Q: How does a small helical binder hold a site where greasy side chains, which favor burial, lie among charged and polar groups that need partners? The target is a VOC domain-containing protein.

Target: MLKLKRIDNMDIVTRDVGRLVDFYHGILGLDFFLPYAPGQSWAAIDLGNLTLYVLKTELGQPAPRRAATGAQNPPGLDSIAFEVEDLDEAMAALEGKVEWVAAQIGTWRHASGTHYRFRAFYDPDGNKLFVTEPHKVPVA

Starting binder: HLSDAEVERIFRERARFIRRAIREAERRGAKELARIAREMLAFNRRLARAWRRGRGEERRRVLVDLDRLWRFVLHFVRKYGLDVD

This is the structural model for those sequences.
Amino acid sequence: MLKLKRIDNMDIVTRDVGRLVDFYHGILGLDFFLPYAPGQSWAAIDLGNLTLYVLKTELGQPAPRRAATGAQNPPGLDSIAFEVEDLDEAMAALEGKVEWVAAQIGTWRHASGTHYRFRAFYDPDGNKLFVTEPHKVPVA
Amino acid sequence: HLSDAEVERIFRERARFIRRAIREAERRGAKELARIAREMLAFNRRLARAWRRGRGEERRRVLVDLDRLWRFVLHFVRKYGLDVD
């Protein structure tokens, strides 16, 4: 029987590895899984629970940016969400450093009352990312 | 516990593996894959030098990075079909 345990890794291909490193390491504060040297055609970034490999390419056409509303995007992976301890602090830390997808924060709400707030922004290649607060569960 | 001779053998064996991946990428005309693989080889060589010159904690860090590099090498060559033979 197939038993999936966790996502082990993700790859991003890019025209500019250094620019993505400056963003994920320099702005988002993620640590390196392996040391990075400027000019390298790859990077390995530690996302905590999985590894992000960044690989240089000269090929292909850039994908269109993902719109704010996922239902308006073509089929495919739409975004990556990072959980943060405090959304307001995360937004303050990112202010002036990232391009927000929308001016307003979003809220996801489950019928059980479980909910959390989030906000989307772009990486330098136009990939859609979120900062999201931990799931809040109402007191029964 | 790994002896000095065993560690040196690991560096050599992994270098040979990466060189095979470089040759396959070059055979395909996959320039970016070949460049990445050559950079992996260079990284492996830098680790080997750091290990020979290092002591204690520095050597421990090198072995951690050697294991992490190997995970990346295997990921890369298998994902792009470069592990021929």

A: It has to cover the target's L34, P35, W42, Y53 and L55 while accommodating nearby D11, S41, K56 and E58. The binder faces them with its second and third helices. All structures and binding effects here are predictions, not measurements. Each mutant is compared with the template, the best design so far, initially the starting binder.

Q: Does I36S, in the second helix, hurt binding?

A: No, predicted binding is essentially unchanged, and the template stays. Isoleucine packs against the target's S41, W42 and L55, whereas serine hydrogen-bonds to S41. New contacts may offset the lost packing: the binder's M40 reaches the target's W42, and its E32 forms a salt bridge with the target's K56.

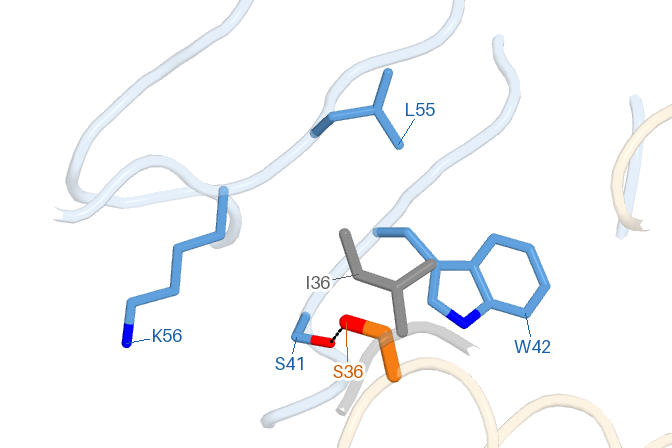
I36S beside the target's S41, W42, L55 and K56, with the old side chain gray, the new one orange and target residues blue. Here and below, any dashes link polar atoms that lie close in one sampled model; only those that persist from model to model count as bonds in the text.

Q: Is binding worse or better with I36N?

A: Worse, in the prediction. Asparagine also trades the packing for a hydrogen bond to the target's S41, and the binder's M40 again reaches W42, but the salt bridge does not appear. A polar group here may be tolerable only with enough compensation elsewhere.

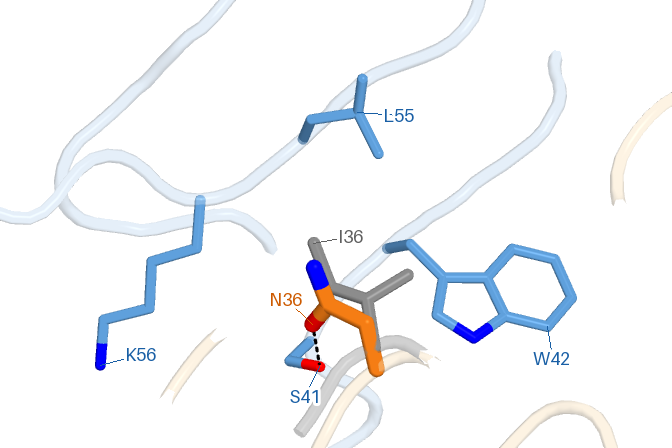
I36N with the target's S41, W42, L55 and K56.

Q: Can you tell me whether E39T, on the same helix, damages the interface?

A: Yes, binding is expected to suffer. Glutamate lies against the target's Q40 and S41, hydrogen-bonding to both the side chain and backbone of S41. Threonine bonds to S41 and W42 but gives up the backbone bond and the packing, probably because it is too short.

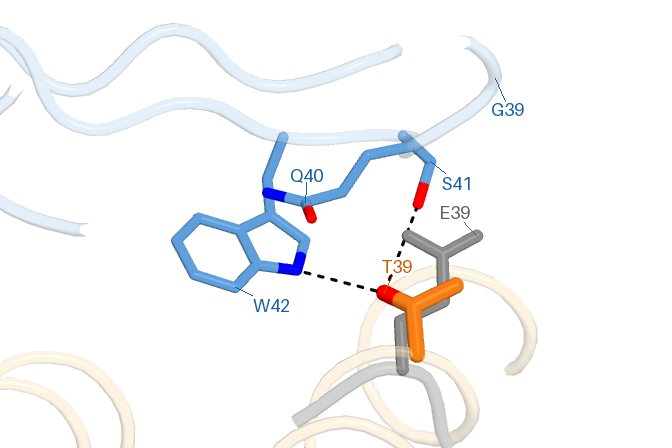
E39T with the target's G39, Q40, S41 and W42.

Q: True or false: E32S with D65Y strengthens binding.

A: False; computed binding is about the same, and neither change is kept. Serine removes a negative charge near the target's E58 and hydrogen-bonds to its backbone, while the binder's R35 gains a salt bridge with E58. In the third helix, tyrosine rests on the target's L34 and P35, as aspartate does. The contacts don't explain why these apparent gains yield no benefit.

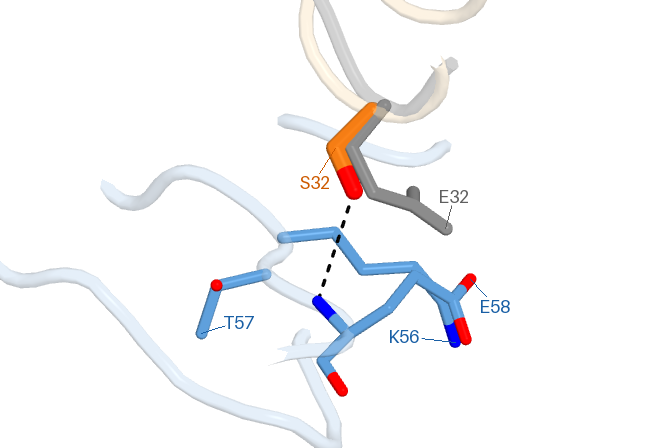
E32S with the target's K56, T57 and E58.

Q: Do R35T and R71F together hurt binding?

A: Yes, the pair is predicted to weaken it. The binder's R35 leans on the target's S41, albeit near the positive K56, and threonine hardly reaches S41. Its R71 only grazes the target's D8 and F33, and phenylalanine finds no lasting contact. Either change could be responsible.

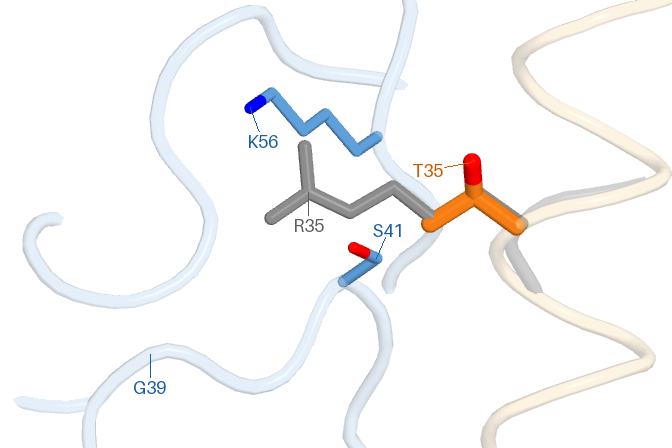
R35T with the target's G39, S41 and K56.

Q: Is binding worse or better with K79Y, in the third helix?

A: Much worse, as modelled. Lysine lies against the target's D11 and forms a salt bridge with it, while tyrosine merely brushes D11 and V13. An acidic group at an interface benefits from a countercharge, so losing that partner is the likely cause.

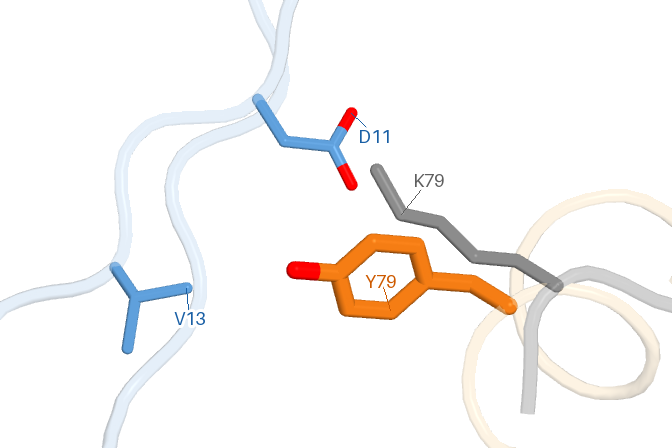
K79Y with the target's D11 and V13.

Q: Would F43H combined with R68Y damage the interface?

A: Yes, predicted binding suffers badly, and the mutant has no reliable placement on the target. In the template, F43 covers the target's L34, P35 and W42, while R68 lies along F33 and L34 and hydrogen-bonds to the F33 backbone. Histidine is more polar than phenylalanine and tyrosine lacks arginine's flexibility, but this mutant cannot separate their effects.

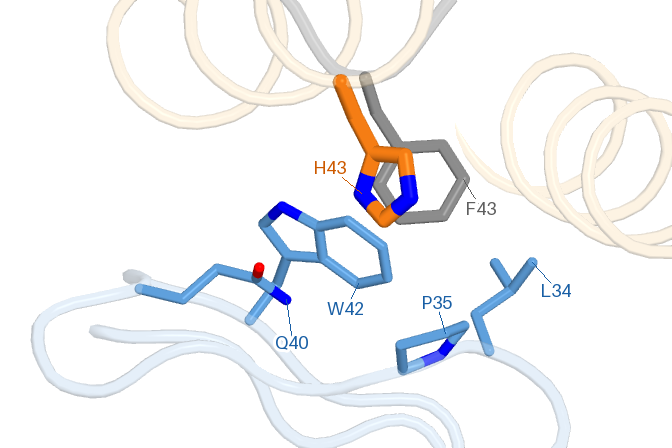
F43H with the target's L34, P35, Q40 and W42.

Q: True or false: R68Y alone strengthens binding.

A: False; predicted binding gets far weaker. Tyrosine still packs against the target's F33 and L34, but the hydrogen bond to the F33 backbone disappears. That bond, or arginine's charge, seems to matter beyond simple coverage. The previous mutant's loss therefore tells us little about F43H.

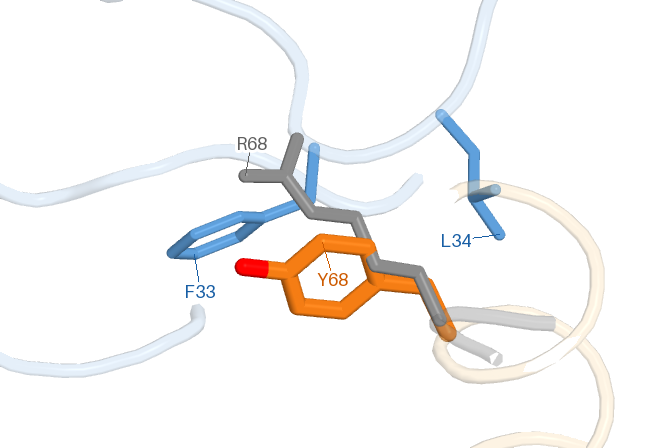
R68Y with the target's F33 and L34.

Q: Does R35F hurt binding?

A: Yes, it lowers predicted binding. Phenylalanine keeps the contact with the target's S41 and removes the like charge near K56. However, the binder's I36 slips off S41 and its Y80 off the target's L55, so the rigid ring may disturb the fit around it.

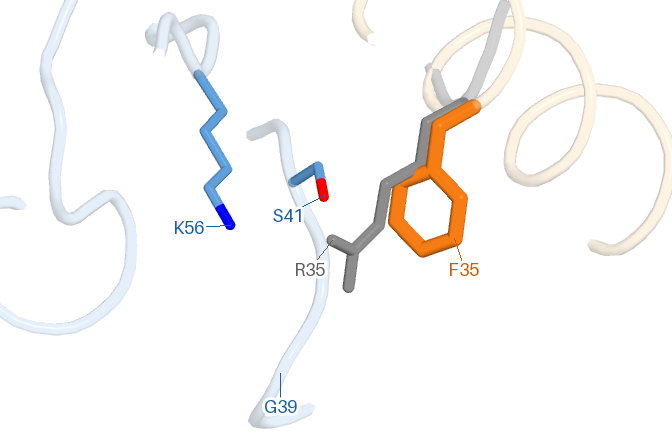
R35F with the target's G39, S41 and K56.

Q: Is binding worse or better with R35Q plus R71E?

A: Neither; it is computed to be about level, and the template stays. Glutamine removes the repulsion with the target's K56 but scarcely touches S41. Glutamate settles against the target's F33, yet brings a negative charge near D8. These gains and losses may cancel.

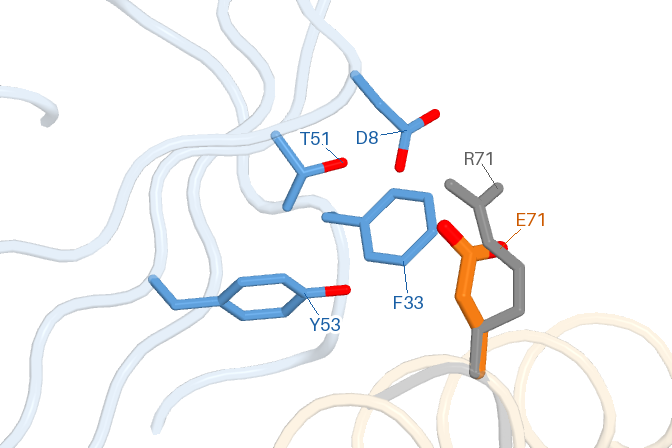
R71E with the target's D8, F33, T51 and Y53.

Q: Can you say whether E39S with R68Q damages the interface?

A: Yes, binding is expected to suffer greatly. Serine hydrogen-bonds to the target's W42 but abandons Q40 and S41. Glutamine stays against the target's F33 and L34 without arginine's backbone bond. Both echo earlier losses of backbone hydrogen bonds, though their shares are unknown.

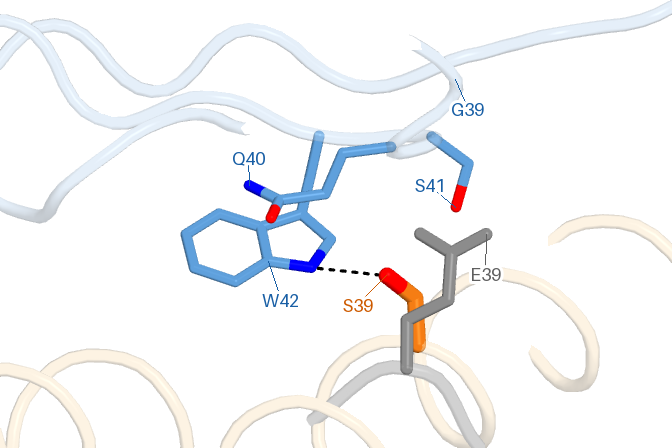
E39S with the target's G39, Q40, S41 and W42.

Q: True or false: R53E with D65Y strengthens binding.

A: True, predicted binding improves, and this mutant becomes the template. The binder's position 53, in the second helix, has no steady target contact before or after. Tyrosine at 65 offers the target's L34 and P35 a ring in place of a charge, which plausibly suits them. The binder's K79 also reaches the target's L55 as I36 and Y80 leave it. Still, D65Y gives no gain alongside E32S, so neither change can take sole credit.

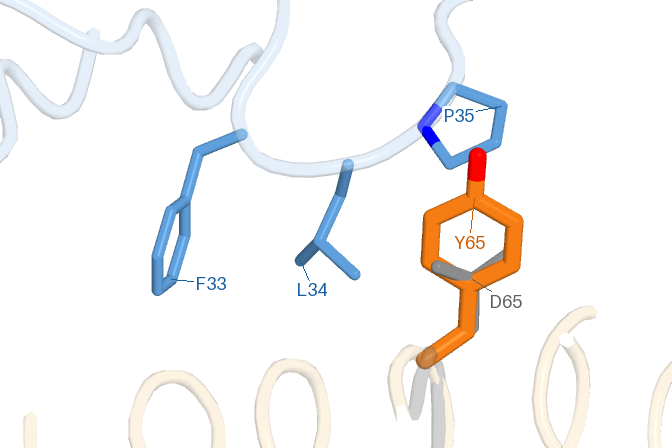
D65Y with the target's F33, L34 and P35.

Q: Does E32V hurt binding?

A: No, it is predicted to help, and it is carried into the template. Glutamate packs against the target's K56 and E58, putting two negative charges close together. Valine keeps the packing without the repulsion. Since the mutant containing E32S shows no gain, removing the charge may pay only when the packing survives.

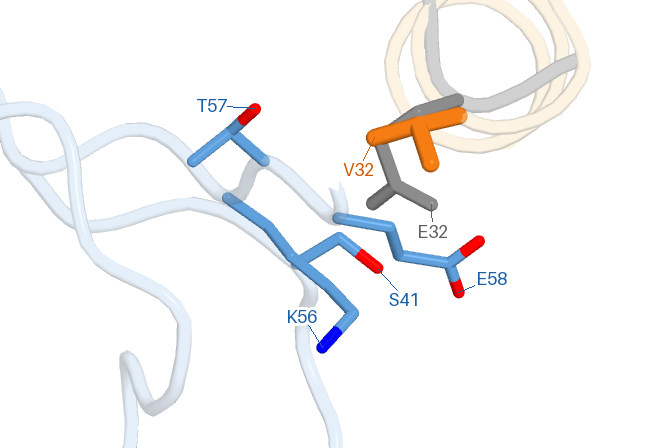
E32V with the target's S41, K56, T57 and E58.

Q: Is binding worse or better with R71E by itself?

A: Worse, by the prediction. Arginine only skims the target's D8, F33 and Y53. Glutamate packs against F33 but sits near the negative D8, a repulsion that probably outweighs the contact. Its earlier neutral showing involves both R35Q and a different template, either of which could mask the cost.

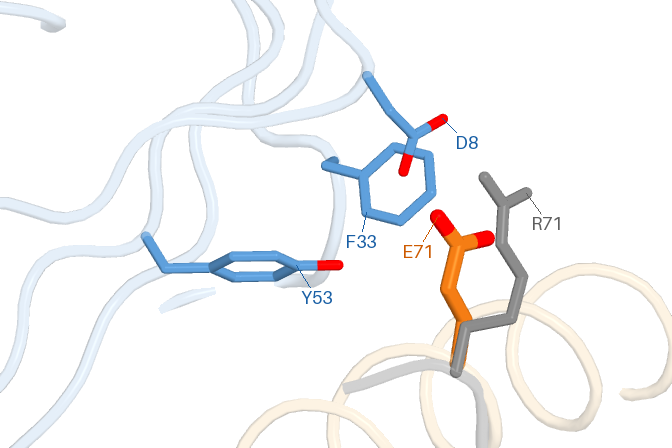
R71E with the target's D8, F33 and Y53.

Q: Would I10M with K31R damage the interface?

A: No, binding is expected to hold, and neither change is kept. The binder's positions 10 and 31, in the first and second helices, make no lasting target contact in either form. Each also keeps its character, one hydrophobic and the other positive.

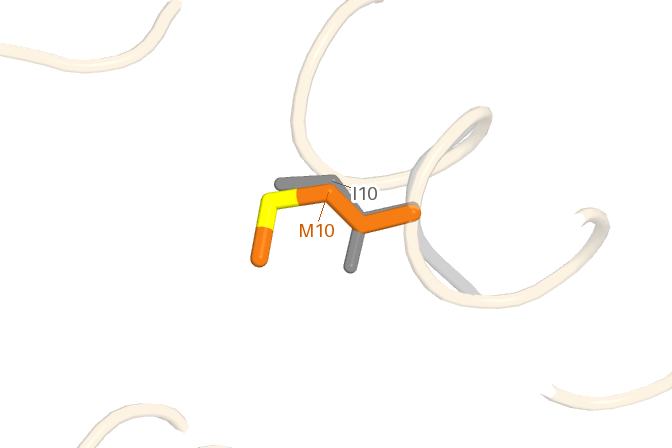
I10M, with no target residue near enough to draw.

Q: True or false: L66I strengthens binding.

A: False; modelled binding is essentially unchanged, and leucine stays. Although this position adjoins the binder's Y65 in the third helix, neither leucine nor its isomer engages the target steadily.

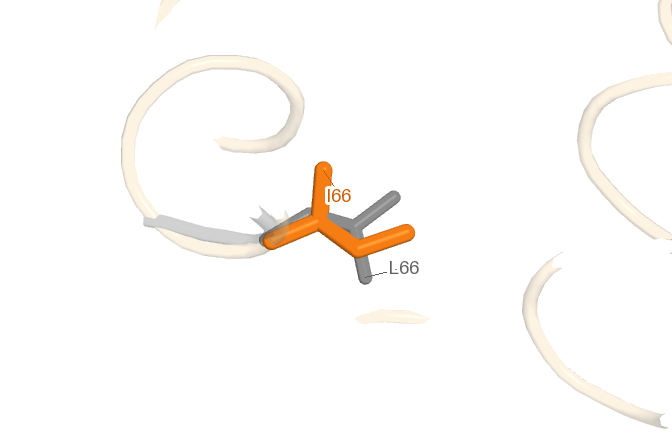
L66I, with no target residue near enough to draw.

Q: Do F43L and L63A together hurt binding?

A: No, predicted binding stays about level, and the template is retained. Phenylalanine now packs on the target's L34 and P35, while leucine packs on P35 and W42, suggesting that a nonaromatic hydrophobe can serve. The binder's position 63, in the third helix, makes no steady target contact either way.

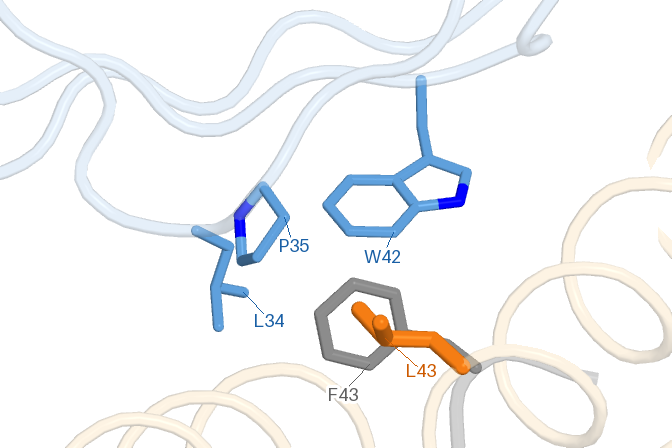
F43L with the target's L34, P35 and W42.

Q: Is binding worse or better with R9A plus R59A?

A: Far worse in the prediction, which yields no dependable bound arrangement. Neither arginine, in the binder's first and third helices, steadily touches the target, so contacts don't explain this. An effect on the binder's fold or overall charge is possible.

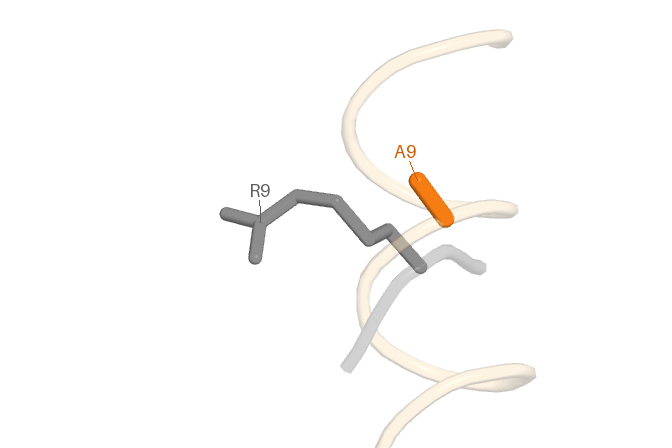
R9A, with the mutant laid onto the template's pose and no target residue near enough to draw.

Q: Which design comes out best overall?

A: The one carrying E32V, R53E and D65Y. It is predicted to bind better than the starting binder, with a confidently modelled interface.

Final binder: HLSDAEVERIFRERARFIRRAIREAERRGAKVLARIAREMLAFNRRLARAWREGRGEERRRVLVYLDRLWRFVLHFVRKYGLDVD

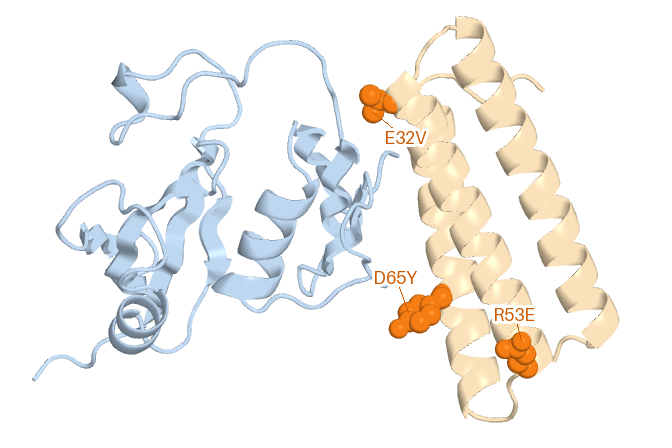
The final complex, with the target pale blue, the binder pale orange and side chains that differ from the start as orange spheres.

Q: What does this target want from a binder?

A: The predictions favor a hydrophobic center edged by long polar side chains. The binder's F43, Y65, L69 and F72 gather around the target's L34, with F72 also reaching W42, Y53 and L55, and I36 covering S41 and W42. Leucine appears acceptable at 43 and serine at 36, while L69 and F72 are untested.

Around that center, they favor the binder's E39 and R68 for hydrogen bonds to the target's backbone at S41 and F33, and its K79 for a salt bridge to the target's D11, which the binder's H75 also hydrogen-bonds. Beside the target's E58, they favor a small hydrophobe at 32, with the binder's R35 forming a salt bridge to E58 in the final model.

They argue against acids facing the target's D8 or E58, aromatic rings at binder positions 35, 68 and 79, asparagine at 36 and a short side chain at 39. They also disfavor removing the binder's R9 and R59 together, even though neither makes steady contact with the target.